User: The target is bacterial phosphoribosyl-AMP cyclohydrolase: MTTDPIEPKCREQGSEFLPKFDSNGLLSAVVTHAETAEVLMVAFMDREALDATIASGEAHFHSRSRGRLWKKGESSGHVLKVAEIGVDCDQDALVLRCHPQGPTCHTGAASCFYRRLEDGSLHRV

The starting binder is a nanobody, numbered sequentially along its chain: QLQLVESGGGLVQPGGSLRLSCEASGSISSIYVMAWYRQAPGKQRELVAWITRDGYTGYADSVKGRFTISRDNAKNTVYLQMNSLRPEDTAIYYCAASTLIGGPLNRHWGKGTPVTVSS

This is the structural model for those sequences.
Amino acid sequence: MTTDPIEPKCREQGSEFLPKFDSNGLLSAVVTHAETAEVLMVAFMDREALDATIASGEAHFHSRSRGRLWKKGESSGHVLKVAEIGVDCDQDALVLRCHPQGPTCHTGAASCFYRRLEDGSLHRV
Amino acid sequence: QLQLVESGGGLVQPGGSLRLSCEASGSISSIYVMAWYRQAPGKQRELVAWITRDGYTGYADSVKGRFTISRDNAKNTVYLQMNSLRPEDTAIYYCAASTLIGGPLNRHWGKGTPVTVSS
Repeated sequence: MTTDPIEPKCREQGSEFLPKFDSNGLLSAVVTHAETAEVLMVAFMDREALDATIASGEAHFHSRSRGRLWKKGESSGHVLKVAEIGVDCDQDALVLRCHPQGPTCHTGAASCFYRRLEDGSLHRV
Repeated sequence: QLQLVESGGGLVQPGGSLRLSCEASGSISSIYVMAWYRQAPGKQRELVAWITRDGYTGYADSVKGRFTISRDNAKNTVYLQMNSLRPEDTAIYYCAASTLIGGPLNRHWGKGTPVTVSS
């Protein structure tokens, strides 16, 4: 069998988990706080990262700068415990609803989205 | 009900090999990924290797190149071939299965099989 794409209606209307990775083998993952719905970070997953996340219940991503699997918080202990995985309509992006075990951002902030663009400049929120 | 039974643990010298087995029974069709974890005394349980129902595999950096996970679908059994063992690999090794039923990321655990690597 060739590598023909799955029909769009199978992903959009069916019940099967059929994650769709882009031409680089990646899909987007948005991390939200499971209780507040605050967006904490955005990252990318390849098949390995997705499977490691499901296997462990803790968020893993693909590090594009290192070209390898990256477990969020592995060194710091500030892991993201995944409570729910939301899947978008064509299954090419995920929302990871997480209980963070400390600050999500390496800067110490709860969210990596700690600045807002206002009047042409970034301001801390 | 999903049940997981590990076997194959034991005492081995550094540089040696062991093969762990995990036989799954019960509601096996719901399994998305089977994994091996290990827990050394005083440490948290860590993910070592995994294999999905579609055959994709992955490994922790600490075991890449030394450990190989595989599956025999006819026996519903997952294996962990552990080569070039080091004292740092000493731990209780647990088989786990992650399903997509009963809530997100529901994991089922075996009772564990001890592995000791000592000179």

Advisor: All structures and effects described here are computed predictions, not measurements.

User: Does the R53N, Y56L mutant bind more or less avidly than the starting design?

Advisor: About equally avidly, by prediction, so the start remains the running best. Binder position 53 makes no steady contact either way. Leucine at 56 rests against target R47 as tyrosine does, suggesting that this contact needs no aromatic ring.

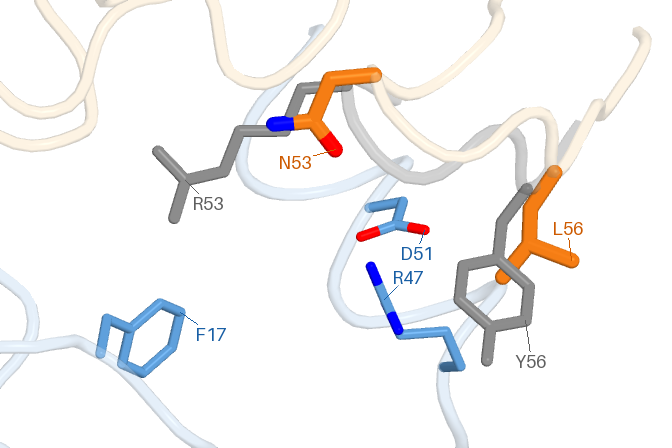
Y56L and R53N with target F17, R47 and D51, showing old side chains in gray, new ones in orange and target residues in blue. In every panel, a dashed line is a polar contact in that particular model; the discussion ignores those that don't recur across predictions.

User: True or false: V33I with Y56G costs some binding.

Advisor: True, predicted binding falls, and neither is kept. The larger I33 adds target D51 to its contacts with I54 and A55, while G56 has no side chain to reach target R47. Binder Y32 and S98 also lose packing against target F17 and I54, respectively. Crowding at 33 or the gap at 56 could be responsible.

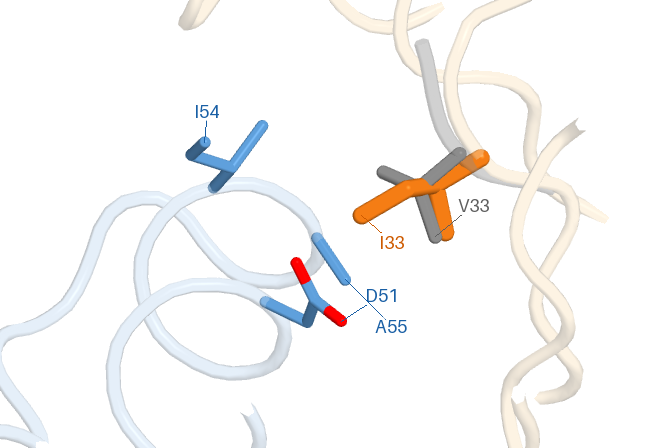
V33I with target D51, I54 and A55.

User: Do Y32L and G58T weaken or strengthen the binder's grip?

Advisor: They greatly weaken the predicted grip and are dropped. Binder Y32 lies against target F17 and I54 and hydrogen-bonds to R47 and D51, while binder G58 has no steady contact. Leucine's side chain cannot form those bonds, but the mutant cannot be placed reliably, leaving the cause open.

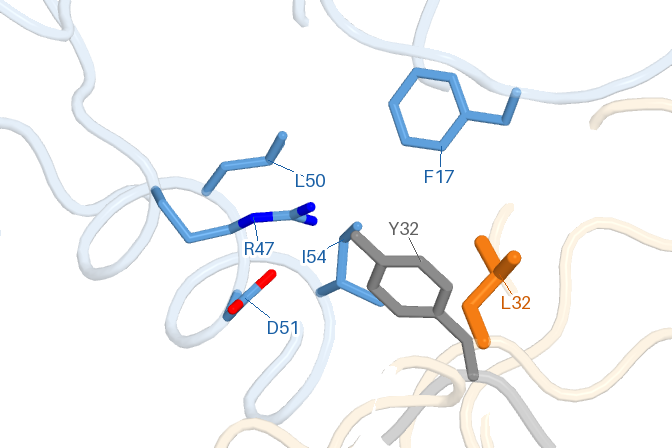
Y32L with target F17, R47, D51 and I54.

User: Rate G103R with P104K as a modification to binding.

Advisor: Beneficial, the prediction says, and this mutant becomes the running best. In CDR3, G103 has no steady contact, whereas the positively charged R103 lies against target E84 and forms a salt bridge with it. K104 only grazes target A83, giving up proline's packing on A83 and E84. The charge pairing plausibly helps, though neither substitution is tested alone.

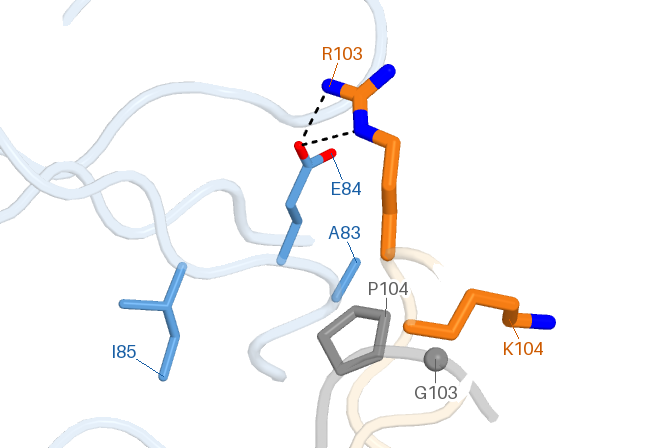
G103R and P104K with target A83, E84 and I85.

User: Do V33A and R107Q strengthen or weaken the complex?

Advisor: They strengthen the modelled complex, and both carry forward. The smaller A33 keeps target A55 but leaves I54. Q107 gives up arginine's hydrogen bond to the target S56 backbone and lies against both S56 and G57. Binder S98 shifts its packing from target I54 to A55, and binder Y37 loses its bond to the A55 backbone. Shorter side chains may settle better around the end of this target helix.

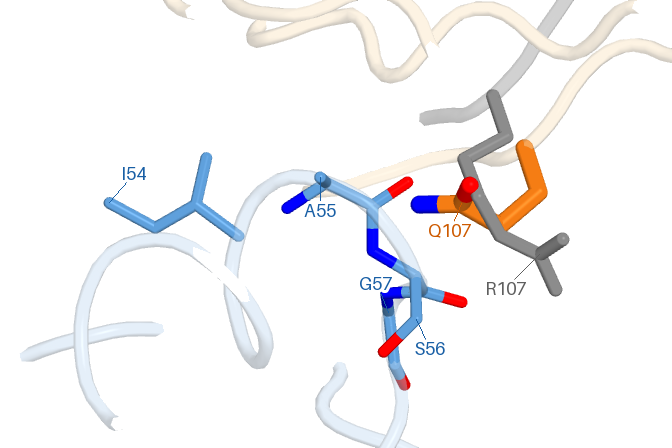
R107Q with target A55, S56 and G57.

User: Predict the effect of Y32I with I101V on complex formation.

Advisor: It is predicted to be favoured, making this the running best. By now binder Y32 touches only target I54, a hydrophobic contact that isoleucine preserves. Binder position 101 has no steady contact before or after, and binder L105 loses its contact with I54. These contacts do not explain the gain.

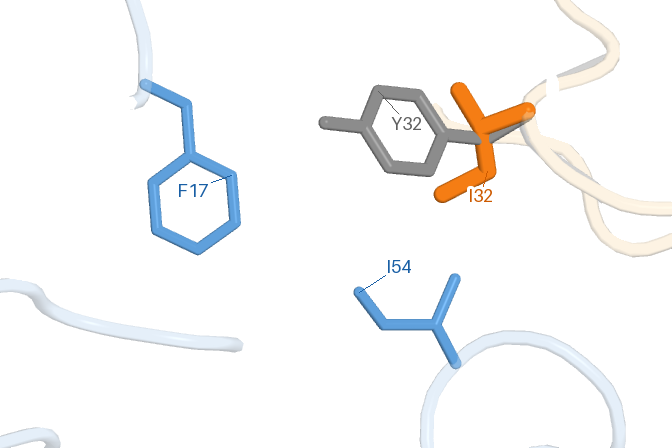
Y32I with target F17 and I54.

User: Does the R103L, L105I mutant bind more or less avidly than the running best?

Advisor: Far less avidly, by prediction, so it is set aside. L103 still touches target E84 but cannot complement its charge. I105 keeps the backbone-to-backbone hydrogen bond with target A83, yet its side chain meets I85 instead of V82. Either the lost charge or the altered branching may matter.

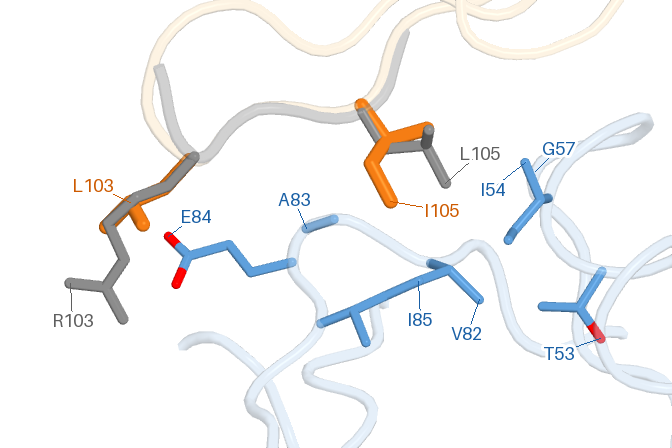
R103L and L105I with target V82, A83, E84 and I85.

User: True or false: R103Y with Q107Y costs some binding.

Advisor: True, the predicted loss is large, and neither is kept. Y103 still meets target E84, and Y107 still meets target S56 and G57. Elsewhere some contacts form, while binder S98 stops packing against target A55. The contacts offer no clear explanation, though lost charge at 103 and added bulk at 107 are candidates.

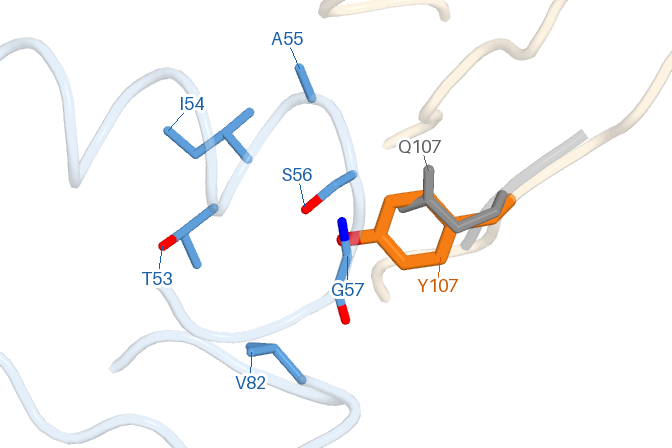
Q107Y with target A55, S56 and G57.

User: Do Y56Q and Q107S weaken or strengthen the grip?

Advisor: They weaken the computed grip and are dropped. Binder Q56 loses tyrosine's contact with target R47 and only brushes D51. S107 hydrogen-bonds to the target S56 backbone but lacks glutamine's packing against S56 and G57. The new bond apparently does not repay the lost packing.

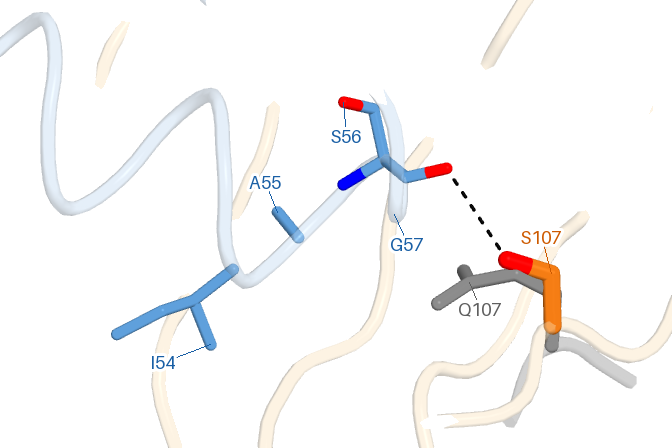
Q107S with target A55, S56 and G57.

User: Rate S98N with Q107R as a modification to binding.

Advisor: Very harmful, the prediction says, so the running best stands. Binder S98 hydrogen-bonds to the target I54 backbone and sits against A55, while binder Q107 covers target S56 and G57. Larger residues might crowd this helix end, but the mutant has no reliable placement to confirm that.

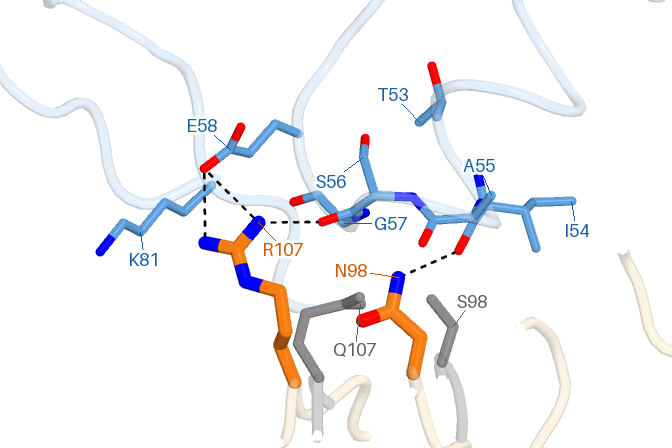
S98N and Q107R with target I54, A55, S56 and G57.

User: Do I32Y and Q107R strengthen or weaken the complex?

Advisor: They greatly weaken the modelled complex, and neither reversion is kept. Y32 adds target F17 to its I54 contact. R107 hydrogen-bonds to the backbone of target A55 and S56 but leaves G57. These contacts do not readily explain the loss, and they show that extra hydrogen bonds need not improve a design.

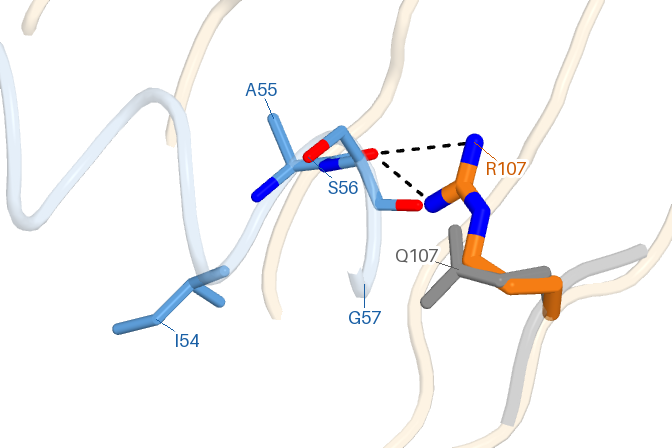
Q107R with target A55, S56 and G57.

User: Predict the effect of W50N with L105Y on complex formation.

Advisor: It is predicted to be strongly disfavoured, so the running best stays. The broad ring of binder W50 spans target D51, A52 and A55, whereas asparagine reaches only A55. Y105 keeps the backbone bond with target A83 but trades V82 for packing and hydrogen bonds at I54 and G57. Binder S98 and Q107 lose some packing too. Reduced cover of the helix, the departure from V82, or both may be responsible.

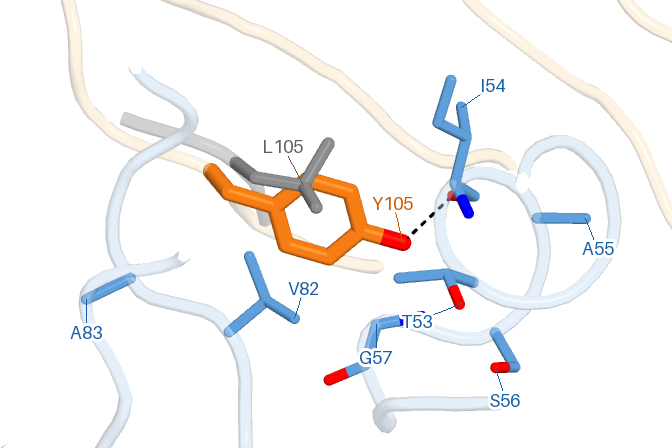
L105Y with target I54, G57, V82 and A83.

User: Does the T52K, L105N mutant bind more or less avidly than the running best?

Advisor: Far less avidly, by prediction, and it is set aside. Binder T52 rests against target D51, and binder L105 against target V82. Lysine might seem suited to the aspartate but could be too long, while polar asparagine is a poor partner for valine. With no dependable model of the complex, both ideas remain inferences.

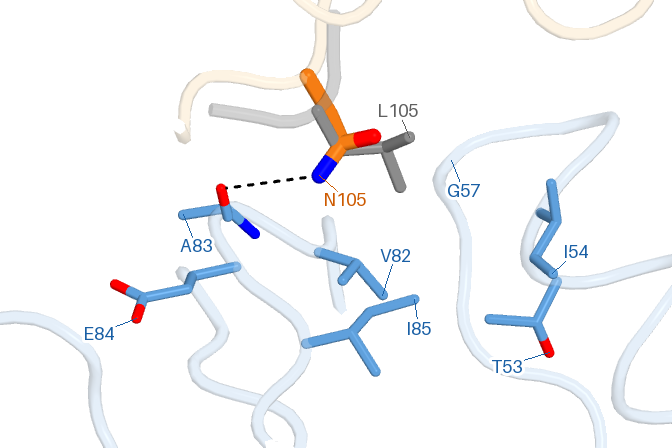
L105N with target V82, A83 and I85.

User: True or false: R103S with L105D costs some binding.

Advisor: True, predicted binding falls sharply, and neither is kept. The pair removes a positive charge beside target E84 and puts a negative one where leucine meets target V82. Repulsion and lost hydrophobic contact are plausible, although the mutant's position on the target is uncertain.

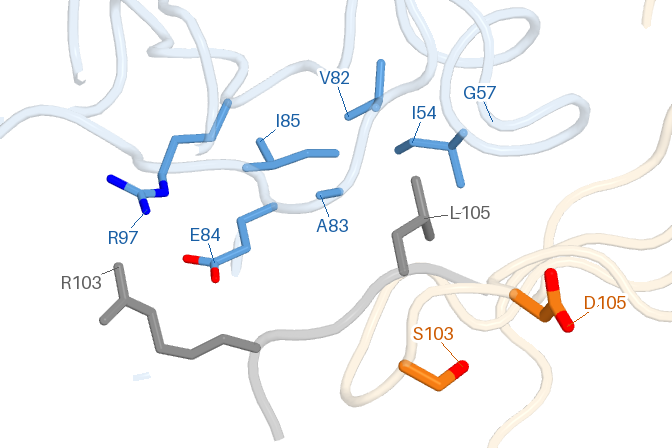
R103S and L105D, laid onto the running best's pose, with target V82, A83 and E84.

User: Do W50D and S98V weaken or strengthen the grip?

Advisor: They greatly weaken the predicted grip and are dropped. Aspartate replaces the ring lying on target D51, A52 and A55 with a charge that D51 could repel. Valine lacks the hydroxyl that binder S98 probably uses to bond with the target I54 backbone. No trustworthy placement emerges to separate these explanations.

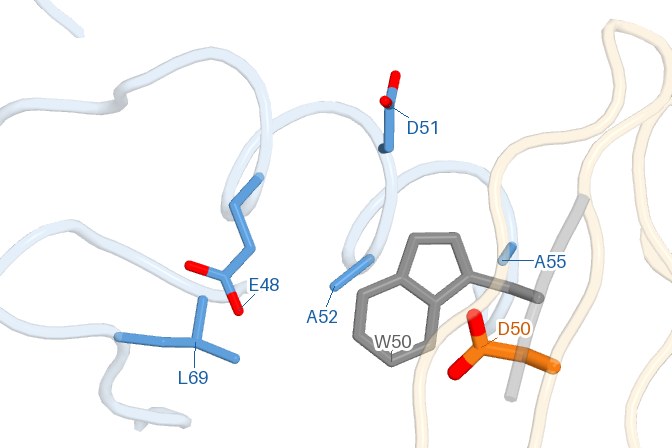
W50D with target E48, D51, A52 and A55.

User: Which design is best overall?

Advisor: The one carrying Y32I, V33A, I101V, G103R, P104K and R107Q. It is predicted to bind far better than the start, with a confidently modelled interface.

Its sequence is: QLQLVESGGGLVQPGGSLRLSCEASGSISSIIAMAWYRQAPGKQRELVAWITRDGYTGYADSVKGRFTISRDNAKNTVYLQMNSLRPEDTAIYYCAASTLVGRKLNQHWGKGTPVTVSS

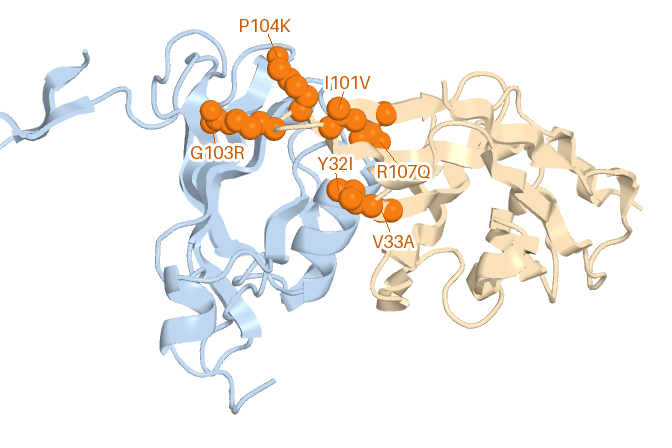
The final complex, with the target in pale blue, the binder in pale orange and side chains that differ from the start as orange spheres.

User: What does this target want from a binder?

Advisor: The predictions favour covering two patches, though paired substitutions make each position's preference an inference. Along the target helix from R47 to S56, they favour a broad aromatic at binder W50, a compact T52, and a residue at 56 that reaches target R47, such as tyrosine or leucine. Binder K64 pairs with target E48. Around the helix end, they favour the binder's hydrophobic I32, small A33, hydrogen-bonding S98 and neutral Q107, with framework Y37 against target S56.

On the target strand from V82 to E84, they favour binder L105, which touches V82 and bonds backbone to backbone with A83, and a positive R103 beside E84.

Mutants that shrink W50, enlarge S98, or replace R103, L105 or Q107 all fare worse in the predictions. Those changes are best avoided, as are acidic side chains facing target D51 or E84.